# Mutating a nanobody against an anti-sigma factor antagonist

The target was an anti-sigma factor antagonist from an Armatimonadota bacterium.

Target sequence: MNLRVEVDRDMPSPEMVIVRVEGEVDVYTSPRLKQEIVEQLNDGKTRIIVDLNSVEYLDSTALGVLIGGLKRARERGGDLQLICNNARILRIFEITGLTRIFQIHRSREEALAAPR

Starting nanobody, numbered sequentially along the chain: QVQLQESGGGLVQPGGSLRLSCAASGLLSPLAVRGWFRQAPGKEREFVAMIIRSVAYTDYADSVKGRFTISRDNGKNTVYLQMDSLKPEDTAVYYCAANQKPTLDWYRPEKYDSWGQGTQVTVSS

Predicted structure:
Amino acid sequence: MNLRVEVDRDMPSPEMVIVRVEGEVDVYTSPRLKQEIVEQLNDGKTRIIVDLNSVEYLDSTALGVLIGGLKRARERGGDLQLICNNARILRIFEITGLTRIFQIHRSREEALAAPR
Amino acid sequence: QVQLQESGGGLVQPGGSLRLSCAASGLLSPLAVRGWFRQAPGKEREFVAMIIRSVAYTDYADSVKGRFTISRDNGKNTVYLQMDSLKPEDTAVYYCAANQKPTLDWYRPEKYDSWGQGTQVTVSS
């Protein structure tokens, strides 16, 4: 199995959810991540936090899914934020300039402590 | 500093097809948004389609979904708009645009910092 997606709804507020992603997110697996984000938005979650700490690989398709998810969340007055402490994965966001768009936390604790 | 040039416009019958091209000169950032807009007489410039240069993400106005396809050739620094099943309502001047700064407001013309001169597309029997 190249991708696992786990949803954690045990959150400080009902509009929040953490979507934990493990493995490789590419053209073959990114539809599963996209589907989960869309399902959470349709379920009324407006603050989605995608945990990338167990992700081994992201390609341009994975980045597109995250950008699309952020746009969908913002259209509902919400947000999509990230958790990532992997330097190699973080560098992808830095080189592409995506750090200007996404709020990226280093840990679950940081994400849950952040306002909004 | 980025200059954009459209080509490929013309006159076509309803149901026909055209392919627009937009060549860019100058350096574009990895997240540069390349977009197509159109303006019919007496109307405001409206969003048609966008693609992000280095990310597999596209979006379209509802009125063109399923009929228009945006694509890119980064080696030629060019984006394309394949327009199929053209309708008289598609008649407009088509502009390509580019925005070097990442944004989610790609449907808003004021967010783009570079524009082409426009190419006329006329769909008439």

All structures and mutation effects were inferred from computational predictions, not measured.

## Design 1: P30G, V55R, L104Y

Combining P30G in CDR1, V55R in CDR2 and L104Y in CDR3 was predicted to be harmful. Neither this design nor the starting nanobody had a reliable pose, so contacts could not explain the loss. The starting sequence remained the baseline.

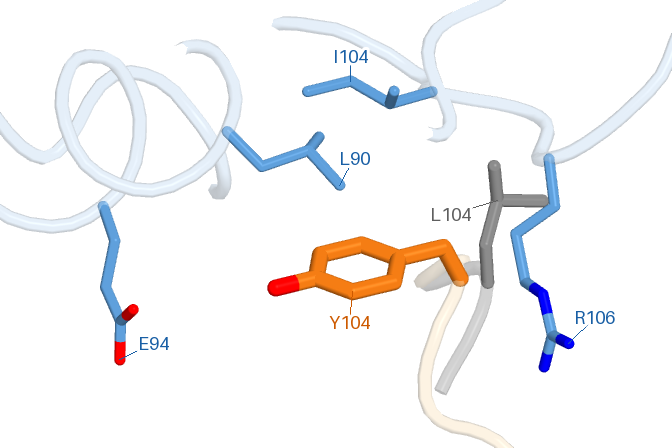
L104Y near target L90, E94, I104 and R106, with the old binder laid onto the new pose (old side chain gray, new orange, target blue). Throughout, dashed lines are the polar contacts of just the one model drawn; some don't hold up in repeat predictions, and the text doesn't count them.

## Design 2: K101Q

K101Q left predicted affinity about the same and was not kept. Removing this positive charge from CDR3 did not settle where the nanobody sat.

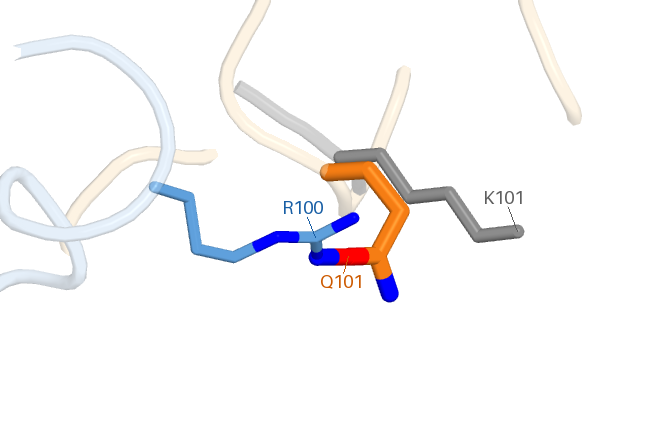
K101Q beside target R100.

## Design 3: P30V, Y57A

Predicted affinity was lower with P30V and Y57A. The pair removed a rigid proline from CDR1 and an aromatic ring from CDR2, but the pose was too uncertain to show which mattered.

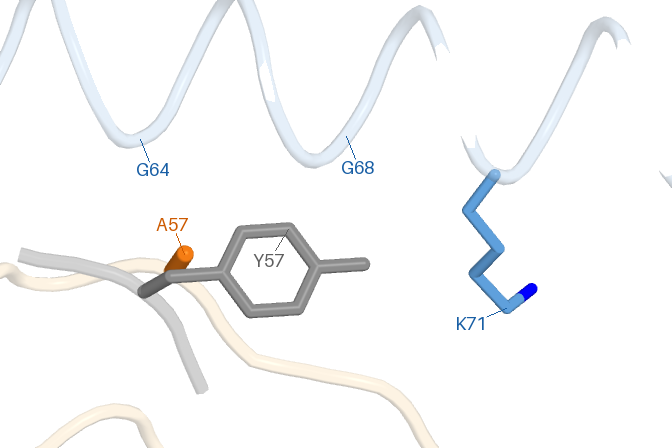
Y57A with target G64, G68 and K71.

## Design 4: A56D, Y57T

Two neighbouring CDR2 mutations, A56D and Y57T, were predicted to be damaging. They added a negative charge and removed a ring, again without yielding trustworthy contacts.

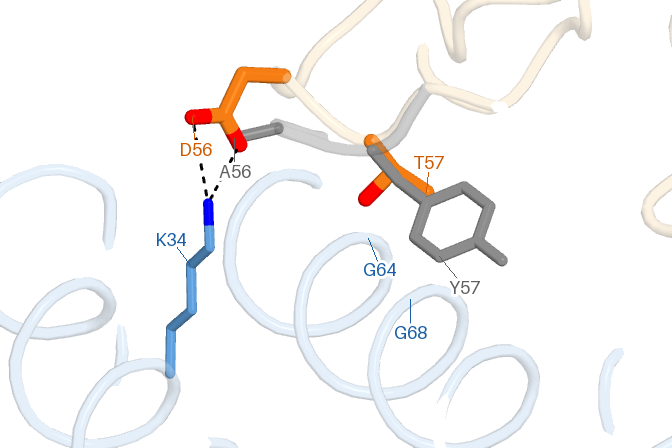
Y57T and A56D near target K34, G64 and G68, with the old binder laid onto the new pose.

## Design 5: A56V

A56V alone was predicted to be advantageous and became the baseline. A credible pose emerged, in which binder V56 made a backbone-to-backbone hydrogen bond with target S60 and rested against target T61. Valine favors an extended backbone and offers more nonpolar surface than alanine, which may have supported both contacts.

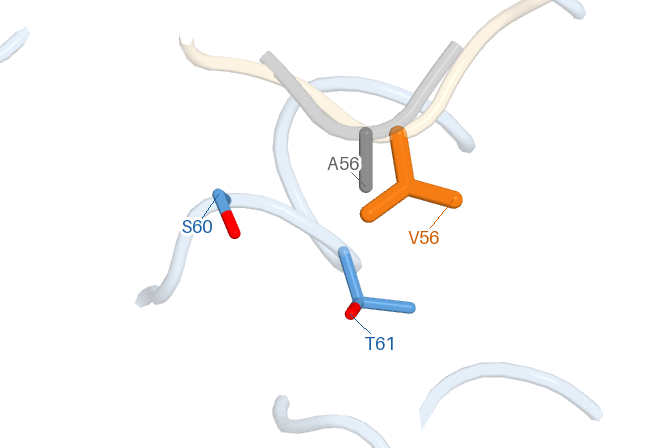
A56V beside target S60 and T61.

## Design 6: L28T, Y57F, P102V

Adding L28T, Y57F and P102V lowered predicted affinity. In the baseline, binder Y57 lay against target G68 and binder P102 against target G97 and R100, while L28 in CDR1 had no consistent partner. The mutant's pose was unreliable, and no single mutation could be blamed.

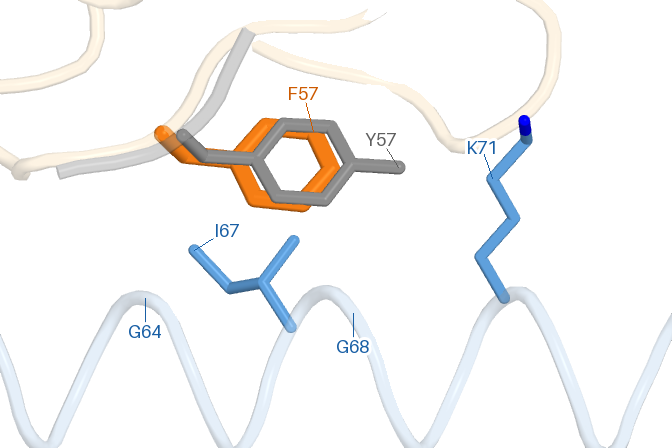
Y57F with target G64, I67, G68 and K71.

## Design 7: S54L, K101Q, K111E

S54L, K101Q and K111E were together predicted to be helpful, and all three entered the baseline. Their own contacts did not explain why: CDR2 position 54 still only grazed target S60, and neither CDR3 residue steadily touched the target.

Elsewhere, binder D59 gained a salt bridge with target K71 and binder Y57 reached target G64, while binder P102 left target R100. The benefit may have come indirectly, from better seating of CDR2.

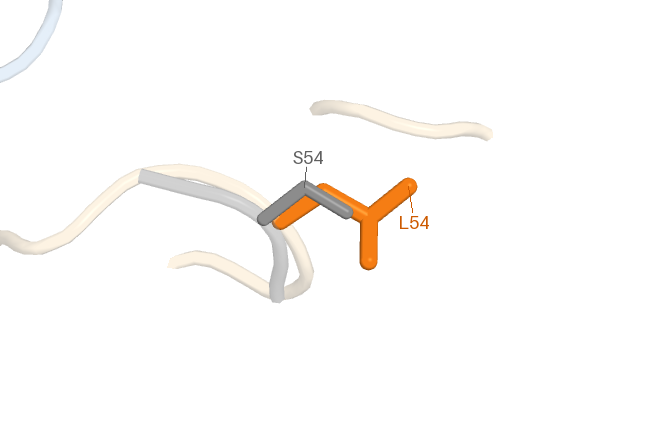
S54L, with no target residue close enough to draw.

## Design 8: Y57F

On its own, Y57F was predicted to be harmful, so tyrosine stayed. Either ring covered target G64 and G68, where the absence of side chains leaves a flat patch of helix. However, binder P30, L31 and V55 lost their contacts with target T96, G97 and I67, respectively. Removing the hydroxyl may have shifted how this particular baseline sat.

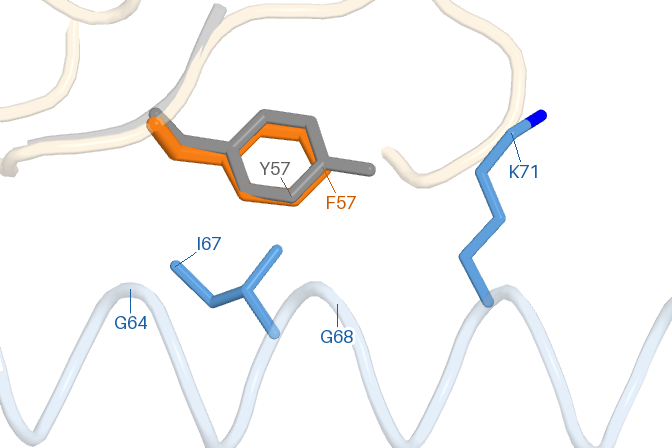
Y57F beside target G64, I67, G68 and K71.

## Design 9: L31T, Y57K, P102W, W106D

Predicted affinity was far lower with L31T, Y57K, P102W and W106D, and no dependable pose remained. Binder L31 had contacted target T96, G97 and L98, binder Y57 the two glycines, and binder W106 target I67 and K71. Making all three strongly polar or charged probably removed much of that packing. P102W also added bulk where proline had only brushed target I101.

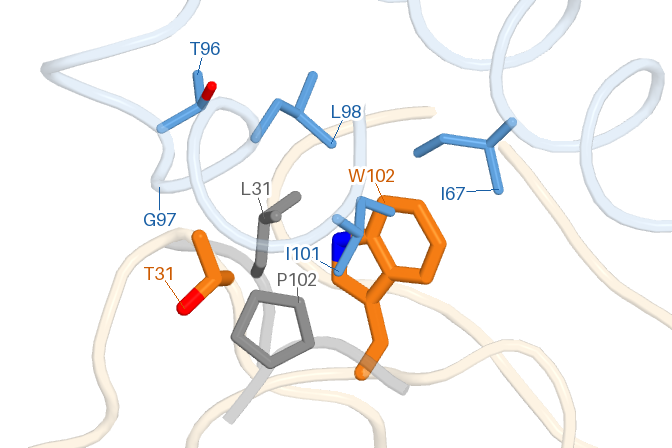
P102W and L31T near target I67, T96, G97, L98 and I101, with the variant laid onto the earlier design's pose.

## Design 10: I52L, Y57T

The CDR2 pair I52L and Y57T was predicted to be severely damaging. Binder I52 had leaned on target I67 and binder Y57 had covered the glycines, but the mutant could not be placed reliably. Threonine was plausibly too small to span that patch, though leucine's different branching could also have contributed.

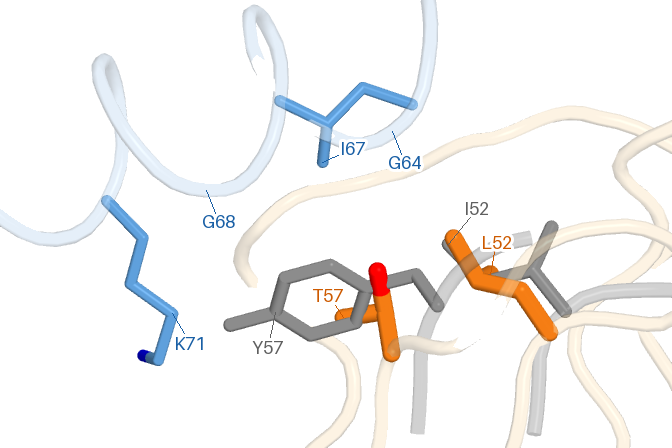
Y57T and I52L with target G64, I67, G68 and K71.

## Design 11: L31F, L54S

L31F with the reversion L54S gave lower predicted affinity. Binder F31 held only target T96, whereas leucine had also reached G97 and L98, and binder position 54 still skimmed target S60. Binder P30 and I52 lost target T96 and I67, while binder Y57 and P102 gained target I67 and G97. The larger ring may have fitted poorly, but its effect was not separated from that of losing L54.

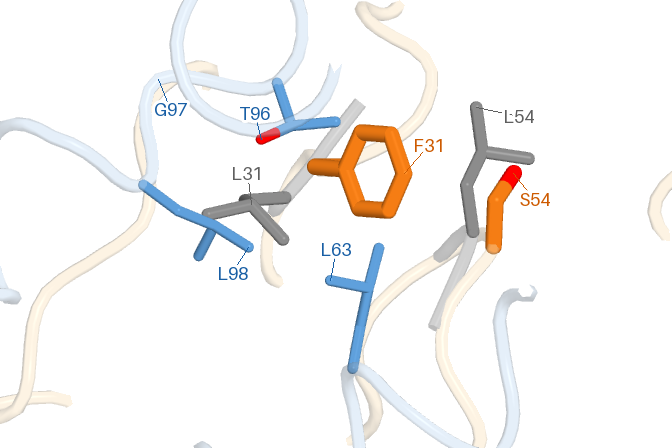
L31F and L54S near target L63, T96, G97 and L98.

## Design 12: L31I, V33I, Q100F, P102V

Predicted affinity was higher with L31I, V33I, Q100F and P102V, which were all carried forward. Binder V102 nestled against target L98 and I101, a hydrophobic pair suited to valine, where proline had scarcely reached I101. Binder I33 and F100 made no steady contacts, and CDR1 positions 30 and 31 let go of the target.

Meanwhile, binder L54 and V55 gained target T96, and binder Y57 gained target I67. Packing seemed to move from CDR1 to the other loops, although no one mutation could be credited.

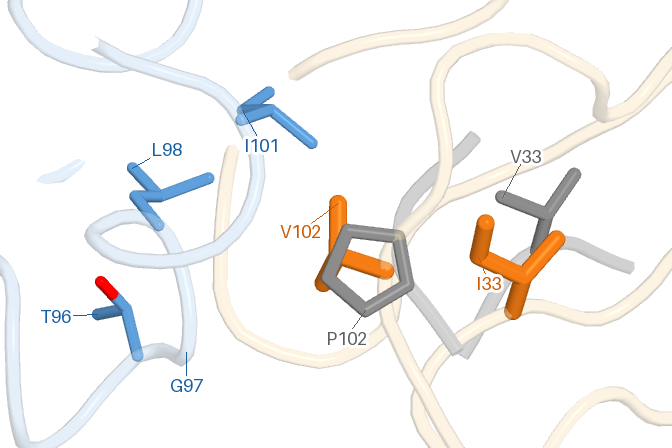
P102V and V33I with target T96, G97, L98 and I101.

## Design 13: V55H, Q101Y, L104D

V55H, Q101Y and L104D were predicted to be damaging, and the nanobody adopted a different pose. In the baseline, binder V55 sat against target L63, I67 and T96, binder Q101 hydrogen-bonded to target R100, and binder L104 lay on target L70, R74 and I101.

Afterwards, binder H55 met the target's D59, binder Y101 covered target I67, L98 and I101, and binder D104 formed a salt bridge with target R72 and a backbone hydrogen bond with target K34. These apparently did not repay the loss of two hydrophobic anchors.

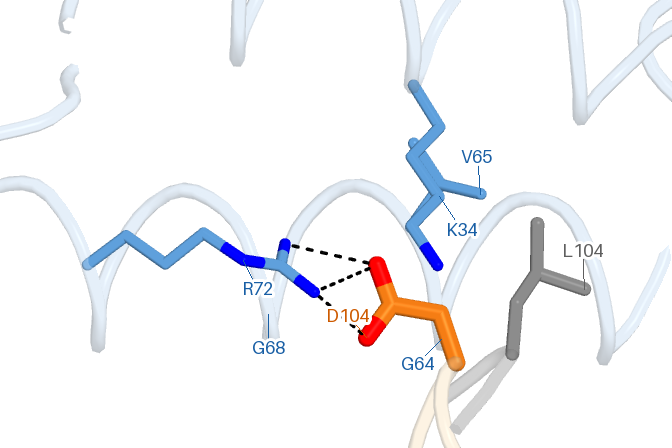
L104D near target K34, G64, V65, G68 and R72, with the old binder laid onto the new pose.

## Design 14: I52V, L54R, D59Y

Changing CDR2 by I52V, L54R and D59Y reduced predicted affinity. Binder Y59 still touched target K71 but could not form aspartate's salt bridge, a likely contributor. Binder R54 kept the contact with target T96, while the shortened V52 lost a light contact with target I67. Binder W106 also came away from that isoleucine.

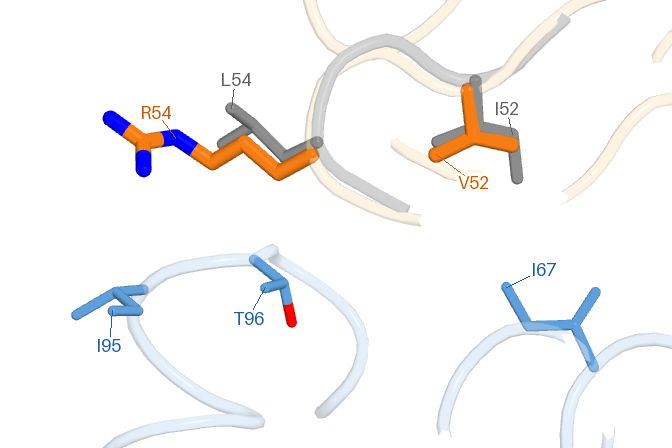
L54R and I52V with target I67, I95 and T96.

## Design 15: V56L, V102T

V56L plus V102T was predicted to be very harmful. Binder L56 retained a hydrogen bond to target S60 but lost target T61, and binder T102 kept target I101 but lost target L98. Leucine may have had the wrong shape, while threonine brought a hydroxyl to a greasy surface. Either could have driven the drop.

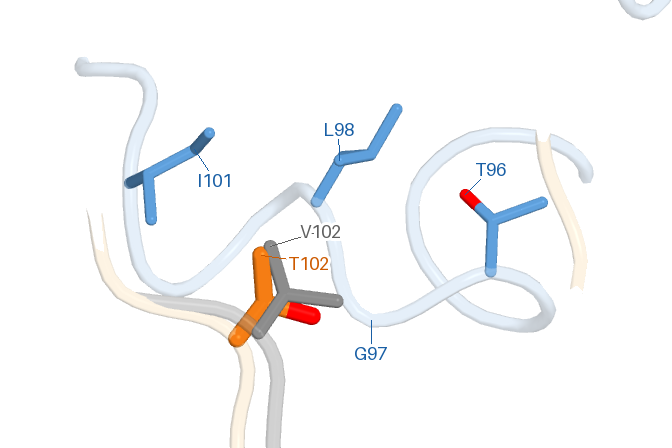
V102T beside target T96, G97, L98 and I101.

## Design 16: I52V, L54M, Y57F, Q101I

Predicted affinity fell sharply with I52V, L54M, Y57F and Q101I. Binder M54 and F57 kept their predecessors' contacts, while V52 no longer reached target I67. Binder I101 still touched target R100 but lacked glutamine's hydrogen bond. That loss may have mattered, though these modest changes did not fully explain so large a fall.

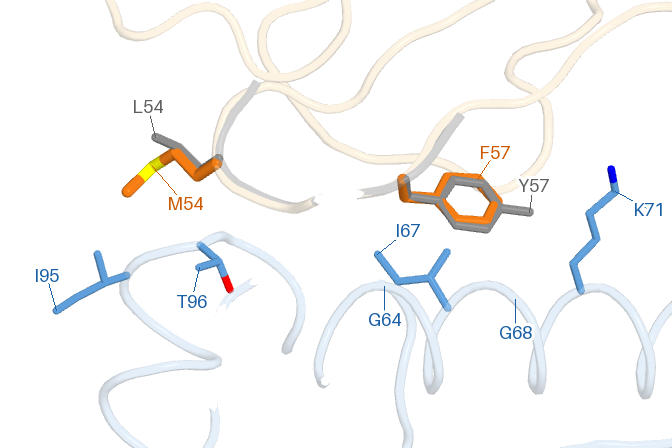
Y57F and L54M near target G64, I67, G68, K71, I95 and T96.

## Design 17: P30R, Y57F

Pairing P30R with Y57F was predicted to be advantageous, and both were kept. Binder position 30 had no steady partner before or after, and binder F57 covered target G64, I67 and G68 just as tyrosine had, so contacts did not explain the gain. Since Y57F alone was predicted to be harmful in design 8, the difference could reflect P30R or the mutations adopted in design 12.

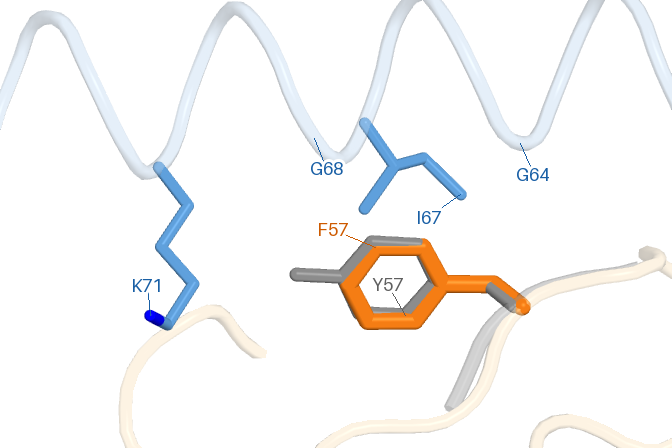
Y57F against target G64, I67, G68 and K71.

## The resulting nanobody

Design 17 was the best overall, with far higher predicted affinity than the start and a confidently modelled interface. It carried P30R, L31I, V33I, S54L, A56V, Y57F, Q100F, K101Q, P102V and K111E.

Final sequence: QVQLQESGGGLVQPGGSLRLSCAASGLLSRIAIRGWFRQAPGKEREFVAMIIRLVVFTDYADSVKGRFTISRDNGKNTVYLQMDSLKPEDTAVYYCAANFQVTLDWYRPEEYDSWGQGTQVTVSS

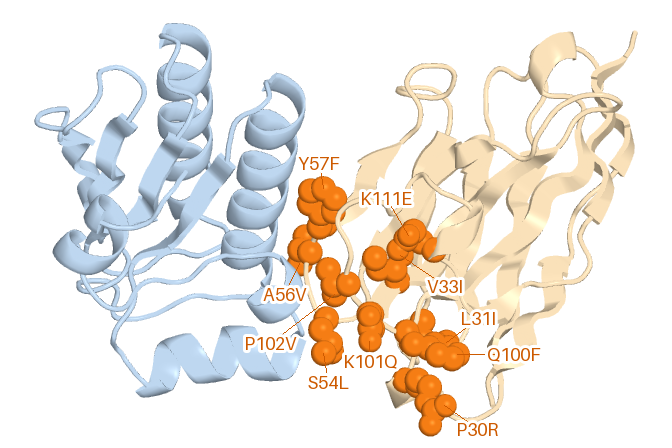
The whole final complex, with the target pale blue, the binder pale orange and side chains that differ from the start as orange spheres.

## What this target wants from a binder

The predictions favored mostly hydrophobic contact from CDR2 and CDR3 onto the target's helices. In CDR2, that meant L54 on target T96, a compact V55 on target L63, I67 and T96, and V56 on target S60 and T61 with its backbone hydrogen bond. An aromatic ring at binder position 57 covered target G64 and G68, with the choice of tyrosine or phenylalanine unresolved outside its sequence context.

In CDR3, they favored aliphatic V102 on target L98 and I101, L104 on target L70, R74 and I101, and aromatic W106 on target I67 and K71. Two polar pairings completed the interface: acidic binder D59 with target K71, and binder Q101 with target R100.

Designs fared worse when they put polar or charged residues at binder positions 55, 102, 104 or 106, removed the ring at 57, enlarged V56, or gave up either polar pairing. Those warnings all came from combined mutations, so each is less certain than the predicted benefit of A56V, which was tested alone.